# Editing a minibinder against chorismate mutase

The target is chorismate mutase from Gammaproteobacteria.

Target sequence: MTADSVAAELLEIRGRIDQIDRDLLQLLAQRFDLTHHVGRLKASNALDPVDAGREAQKLEALRALCADNGLNPELVTEIFIKIMAEAVRNHNQIRQQHRQ

Starting binder sequence: SGKVRANFYPVGGDYRTVIVDFPDGRVLDIQIYEEQGFVVIVDKKTGIVKEAKISREDAEELIEKVKQYDDEELEELLEEVNEFLNKNGKTSQ

Structure prediction before any mutation:
Amino acid sequence: MTADSVAAELLEIRGRIDQIDRDLLQLLAQRFDLTHHVGRLKASNALDPVDAGREAQKLEALRALCADNGLNPELVTEIFIKIMAEAVRNHNQIRQQHRQ
Amino acid sequence: SGKVRANFYPVGGDYRTVIVDFPDGRVLDIQIYEEQGFVVIVDKKTGIVKEAKISREDAEELIEKVKQYDDEELEELLEEVNEFLNKNGKTSQ
């Protein structure tokens, strides 16, 4: 491959990665919209912001899917733990606002 | 394999998660969210989940045991937690 051909291929591949990153952000935003709605329901019904069993069960389901998708389960677990922790922070904030 | 595997996930701030995989397909999950702790056992073979809210201090104590314990001690800890959850926790699937 020539240098110009490599540069063109890299530009094309980077464009595809950038689109995937936009799609990932859009899906993450949709997820937080749904968990925010859950947070409002929990606050309105005096439910605990944390559902530890559901979180543990979800992590195990995701870890099981990693092998089939060629993904590092330790990385995926770390990512989702951070995503779910942010959702819990949001639920705690909604709960505090609701109590005021 | 026939080995216990512990993973420690520092989420940041007042949040922590520790996941301990046992060879029989059970998972011990210890969670801290601010001033609250949680302990969960997931049985991957049956789908049964047992859980309880515990004090942050008790969750920290469990995490320290996981850091220090060998596989045999961890197997004993799992059974101790399972008995605790049978008496004090809730079960779901």

All structures and binding effects here are computed, and would need experiments to confirm them.

## 1. Tyr15 to Lys, Gln31 to Met, Phe38 to Tyr

In the starting binder, Tyr15 rests against target Ala85, Val88 and Arg89. Binder Gln31 hydrogen-bonds to the backbone of target Ala52, and binder Phe38 covers target Val50 and Ala52.

With these edits, the starting design is predicted to be outperformed, so this variant becomes the parent sequence. Lys15 keeps target Ala85, Tyr38 keeps its predecessor's partners, and Met31 trades the hydrogen bond for packing across target Ala52, Glu55 and Ala56. That broader packing may help, but no edit is tested alone.

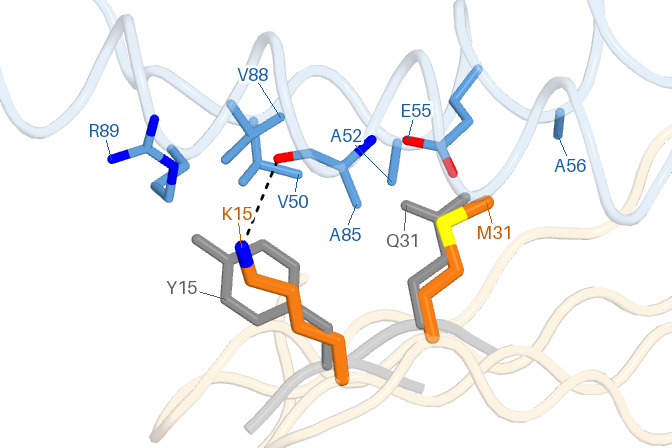
Tyr15 to Lys and Gln31 to Met near target Ala52, Glu55 and Ala85, with old side chains gray, new ones orange and target residues blue. Only one of the repeated predictions is pictured each time, with dashes for its possible hydrogen bonds; the text follows the consensus of the predictions, so the two can differ.

## 2. Ile19 to Tyr

Binder Ile19, on strand 2, grazes target Leu59, Glu60, Arg63 and Thr77. Our model suggests that tyrosine here greatly hinders recognition, so isoleucine stays. The ring meets target Glu60 and Arg63, hydrogen-bonding to the former, but may be too bulky for this spot.

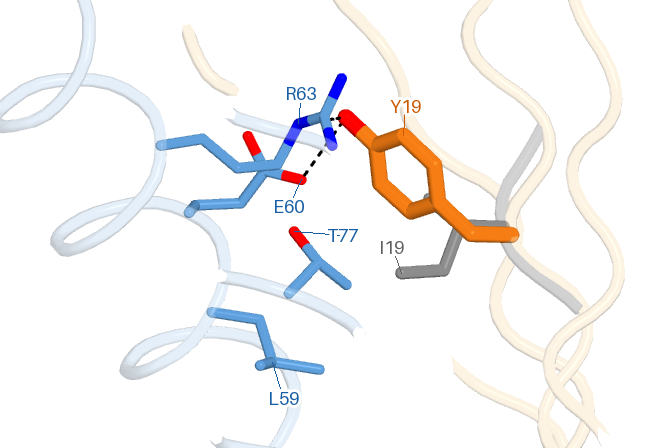
Ile19 to Tyr beside target Leu59, Glu60, Arg63 and Thr77.

## 3. Tyr38 to Leu

On strand 4, binder Tyr38 lies against target Val50 and Ala52. The leucine variant is predicted to fall far short of the parent sequence and is dropped. It yields no reliable bound arrangement, suggesting that this small nonpolar patch needs a flat ring over it.

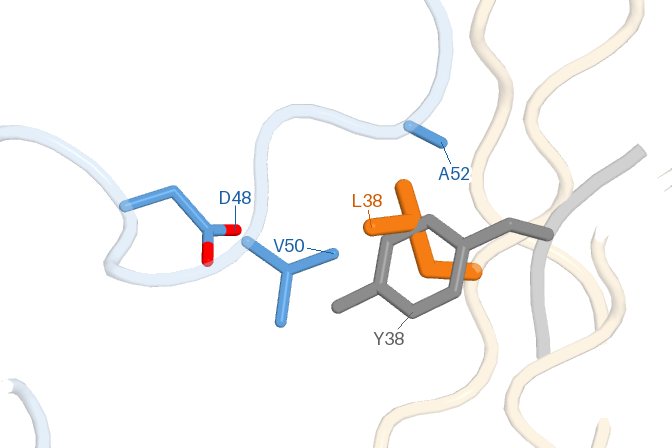
Tyr38 to Leu, overlaid on the earlier design's pose, near target Asp48, Val50 and Ala52.

## 4. Asp29 to Tyr

Binder Asp29, on strand 3, touches target Ala56 and sits near the likewise negative target Glu60. If tyrosine replaces it, the parent sequence is expected to be outperformed, and the edit is carried forward. Tyr29 spreads over target Ala56, Leu59 and Glu60 and hydrogen-bonds to that glutamate. Relief of charge repulsion and added packing probably both contribute.

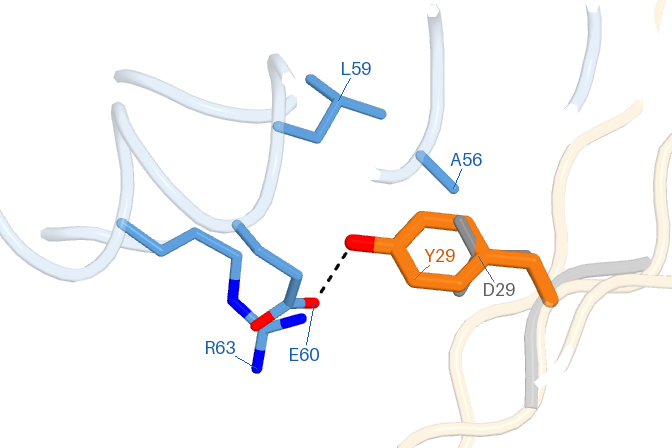
Asp29 to Tyr beside target Ala56, Leu59, Glu60 and Arg63.

## 5. Pro10 to Gln

Binder Pro10, in strand 1, has no lasting contact with the target. Modelling suggests that glutamine enhances recognition, so it joins the parent sequence. Gln10 has no steady partner either, and contacts do not explain the gain. Restoring the backbone NH that proline lacks may steady the strand.

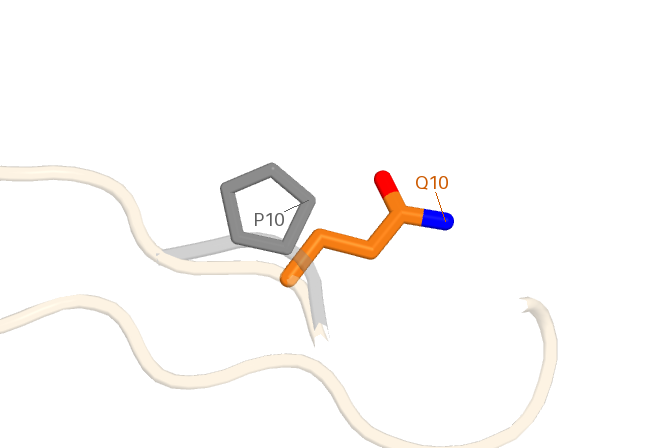
Pro10 to Gln, with no target residue close enough to draw.

## 6. Gln93 to Met

Gln93, at the binder's C-terminus, only brushes target Gln57. The methionine variant is predicted to roughly match the parent sequence and is not kept. Met93 makes the same faint contact, probably too peripheral to matter.

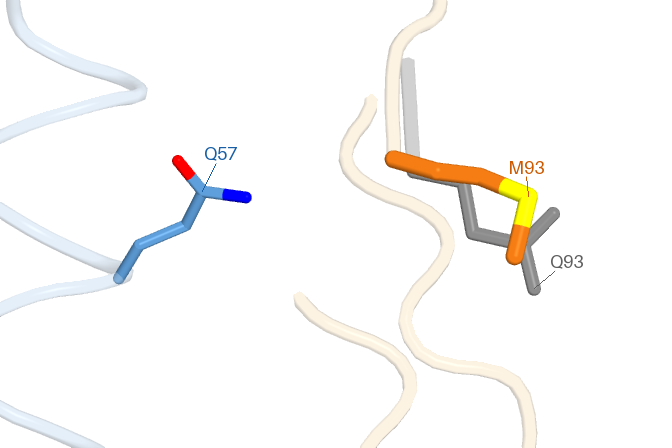
Gln93 to Met near target Gln57.

## 7. Val11 to Ile, Tyr38 to Ser, Gln93 to Tyr

Binder Val11 touches target Lys82, binder Tyr38 covers target Val50 and Ala52, and binder Gln93 skims target Gln57. If all three change, the parent sequence is predicted to remain the better binder, so it stands.

Ile11 adds target Ile81 and Tyr93 stays marginal, while Ser38 loses target Val50 and hardly reaches Ala52. Binder Tyr33 also lets go of target Glu55, and binder Lys15 of target Ala85. Losing the ring at 38 is a plausible cause, given variant 3, though it is not isolated here.

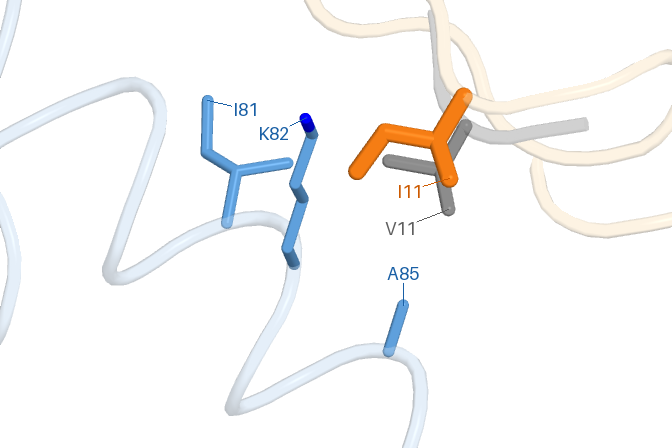
Val11 to Ile beside target Ile81, Lys82 and Ala85.

## 8. Arg5 to Glu

Binder Arg5, on strand 1, forms a salt bridge with target Glu74. Our model suggests that reversing the charge leaves recognition about the same, and arginine stays. Glu5 finds no steady partner, so the lost bridge seems to be worth little.

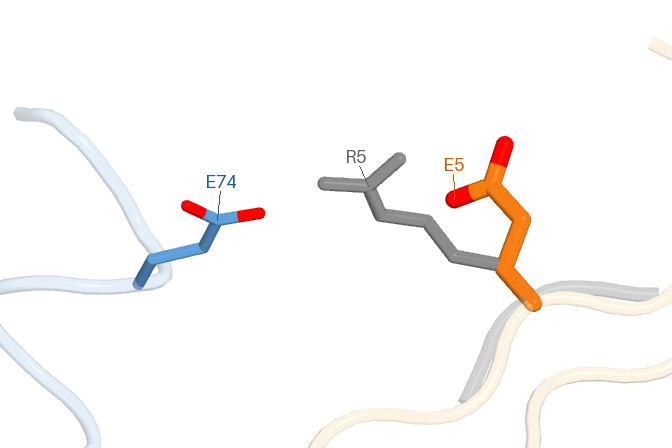
Arg5 to Glu near target Glu74.

## 9. Val42 to Arg

Binder Val42, on strand 4, nestles against target Ala56 and Glu60. The arginine variant is predicted to underperform the parent sequence by a wide margin and is discarded. Arg42 reaches target Gln57 and forms a salt bridge with target Glu60, but leaves Ala56, while binder Val27 loses its hold on that glutamate. The long, charged chain probably disrupts a close fit.

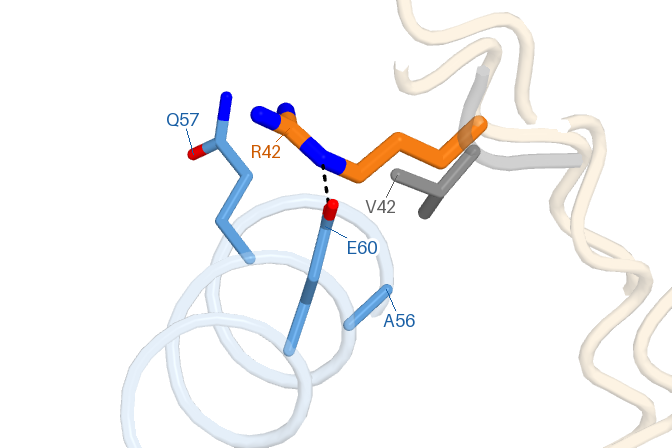
Val42 to Arg beside target Ala56, Gln57 and Glu60.

## 10. Val27 to Phe, Met31 to Arg, Lys53 to Glu

Binder Val27 touches target Glu60, binder Met31 spans target Ala52, Glu55 and Ala56, and binder Lys53 pairs with target Asp48. Should these edits go ahead, the parent sequence is expected to be by far the better binder, so none is kept.

Phe27 adds target Ala56, Arg31 swaps its packing for a salt bridge with target Glu55, and Glu53 puts negative charge beside target Asp48. Among other shifts, binder Lys15 loses the bridge to target Glu55 that it makes in the parent sequence. Lost packing and new repulsion are both plausible causes, but cannot be separated.

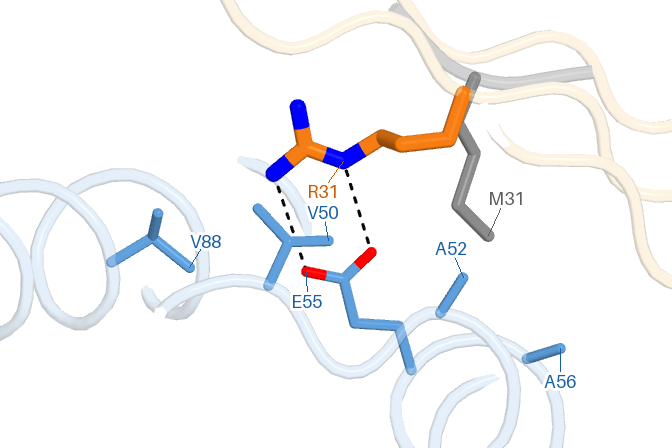
Met31 to Arg near target Ala52, Glu55 and Ala56.

## 11. Arg5 to Lys

This edit shortens binder Arg5, the partner of target Glu74, while keeping its charge. Modelling suggests essentially no effect on recognition, and the parent sequence stands. Lys5 preserves the salt bridge, as one might expect of so conservative a swap.

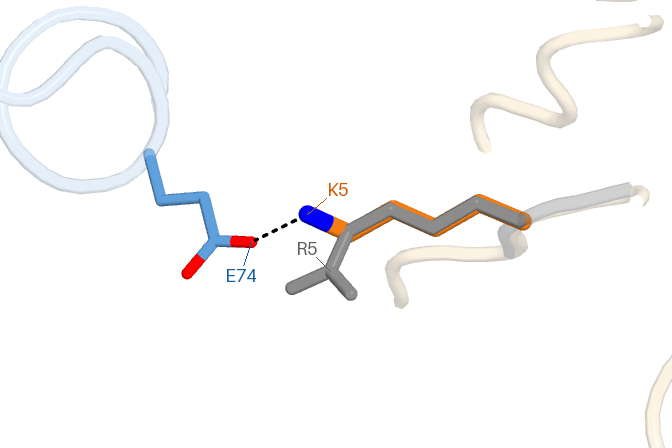
Arg5 to Lys near target Glu74.

## 12. Tyr38 to Phe

Binder Tyr38, over target Val50 and Ala52, returns to its starting identity. This variant is predicted to bind about as well as the parent sequence, which keeps tyrosine. Phe38 covers the same residues, so the ring appears to matter and the hydroxyl does not. Variant 1's gain therefore probably comes from its other edits.

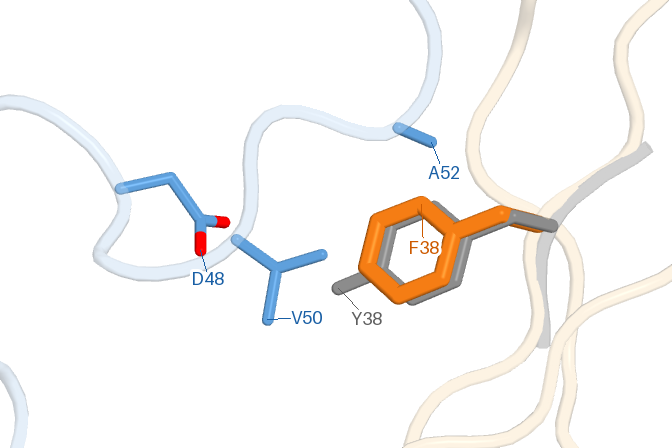
Tyr38 to Phe near target Asp48, Val50 and Ala52.

## 13. Val49 to Tyr

On strand 5, binder Val49 leans on target Gln57. If tyrosine takes its place, the parent sequence is expected to be roughly matched, so valine remains. Tyr49 adds target Gly53, and binder Lys44 settles against target Glu60. There seems to be room for bulk here, but little reward.

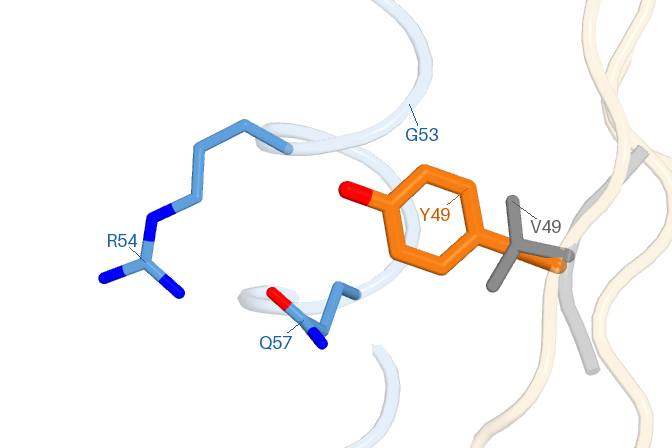
Val49 to Tyr beside target Gly53, Arg54 and Gln57.

## 14. Asn7 to Asp, Lys44 to Arg, Val49 to Leu

Binder Asn7 and Lys44 lightly touch target Glu74 and Glu60, respectively, while binder Val49 meets target Gln57. Our model suggests that these edits together hardly affect recognition, and they are left behind.

Asp7 brings like charge near target Glu74. Arg44 bridges to target Glu60 but approaches the positive target Arg63. Leu49 gains target Gly53 as binder Val40 loses it, and binder Val42 loses target Ala56. These effects may cancel, or each may be small.

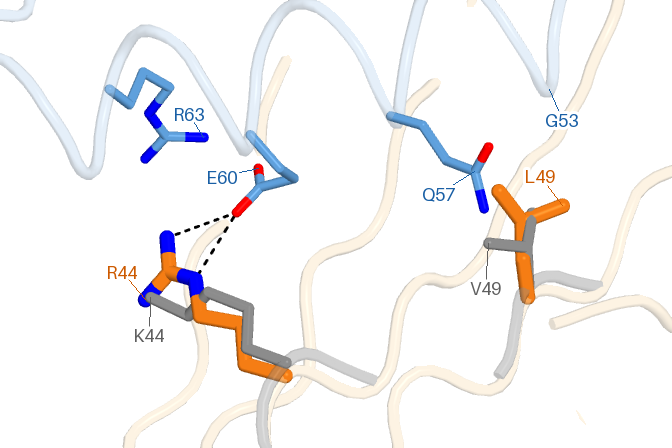
Val49 to Leu and Lys44 to Arg near target Gly53, Gln57, Glu60 and Arg63.

## 15. Tyr9 to Asp

Binder Tyr9, on strand 1, lies across the target's helical Thr77, Glu78 and Ile81. The aspartate variant is predicted to underperform the parent sequence and is set aside. Asp9 retains packing only with target Ile81 and sits near the negative target Glu78, so lost coverage and repulsion likely both hurt.

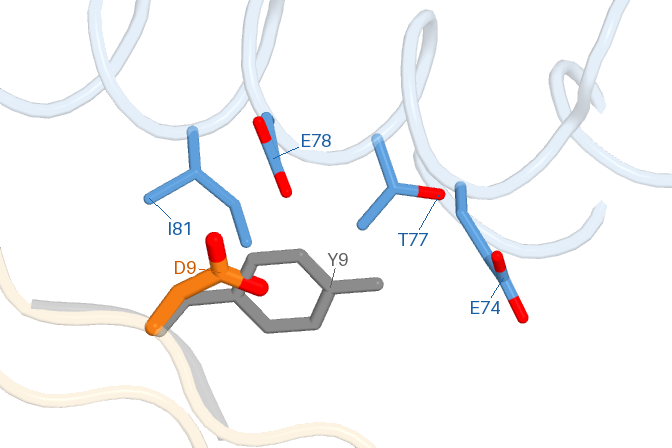
Tyr9 to Asp beside target Glu74, Thr77, Glu78 and Ile81.

## 16. Arg5 to Leu

Here binder Arg5, paired with target Glu74, becomes nonpolar. Modelled recognition is about unchanged, and the edit is not adopted. Leu5 makes no stable target contact, again suggesting that the bridge is dispensable.

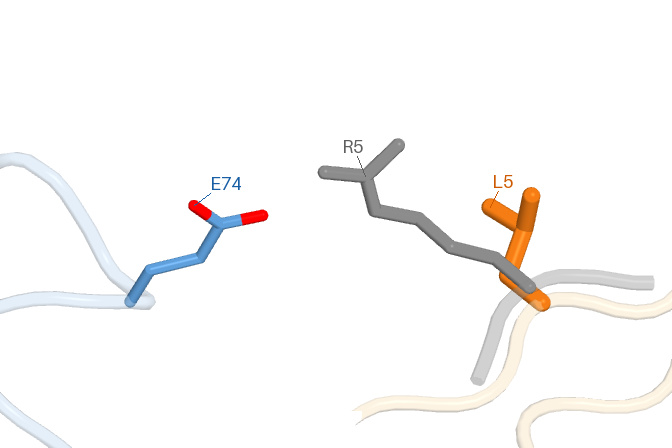
Arg5 to Leu near target Glu74.

## 17. Tyr33 to Arg

Binder Tyr33, on strand 3, contacts target Val50 and Val88 and hydrogen-bonds to target Glu55. The arginine variant is predicted to bind less well than the parent sequence, so tyrosine stays. Arg33 keeps target Val50 and bridges to Glu55 but loses Val88, while binder Lys15 parts from target Glu55 and Ile81. The new salt bridge may merely displace an existing one, at the cost of packing.

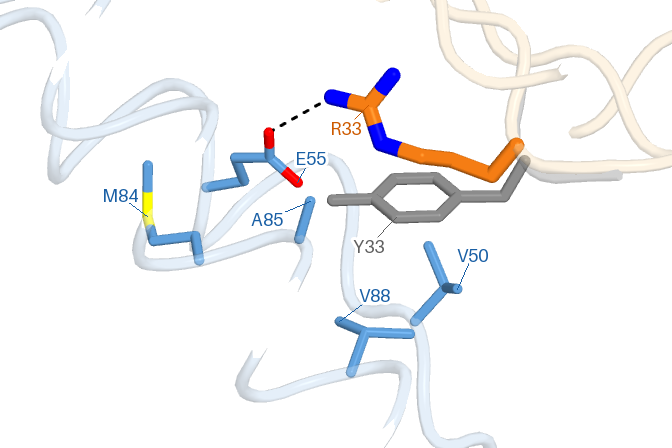
Tyr33 to Arg near target Val50, Glu55 and Val88.

## What this target wants from a binder

The best design comes from variant 5 and is predicted to bind far better than the start, with a confidently modelled interface. It carries Pro10 to Gln, Tyr15 to Lys, Asp29 to Tyr, Gln31 to Met and Phe38 to Tyr.

Final binder sequence: SGKVRANFYQVGGDKRTVIVDFPDGRVLYIMIYEEQGYVVIVDKKTGIVKEAKISREDAEELIEKVKQYDDEELEELLEEVNEFLNKNGKTSQ

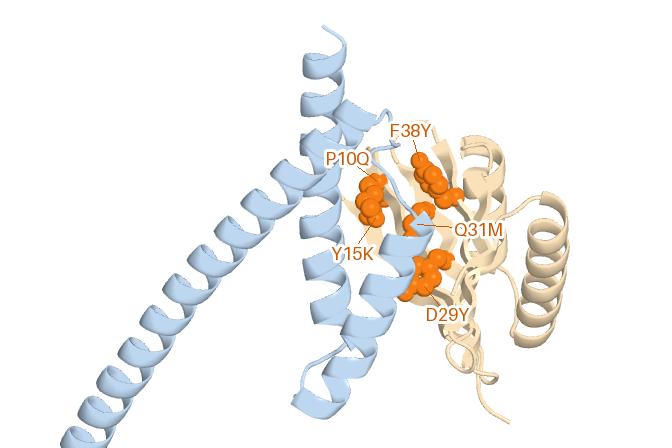
The final complex, with the target pale blue, the binder pale orange and side chains that differ from the start as orange spheres.

The predictions favor a sheet that lays aromatic rings on the target's helices and adjoining loop. That means binder Tyr9 over target Thr77, Glu78 and Ile81, binder Tyr29 over target Ala56, Leu59 and Glu60, and binder Tyr33 against target Val50, Glu55 and Val88. Either Tyr or Phe suits binder position 38, over target Val50 and Ala52.

Elsewhere in the binder, they favor compact nonpolar side chains at 19 and 42, and glutamine over proline at 10. Lys15 and Met31 are supported only jointly, while positions 5, 49 and 93 appear tolerant.

The predictions argue against removing those rings, crowding binder positions 19 and 42, or placing acids at binder positions 9 and 29, beside target glutamates. Although this face of the target is rich in acidic residues, every variant that trades a residue's packing for an arginine salt bridge is predicted to bind worse.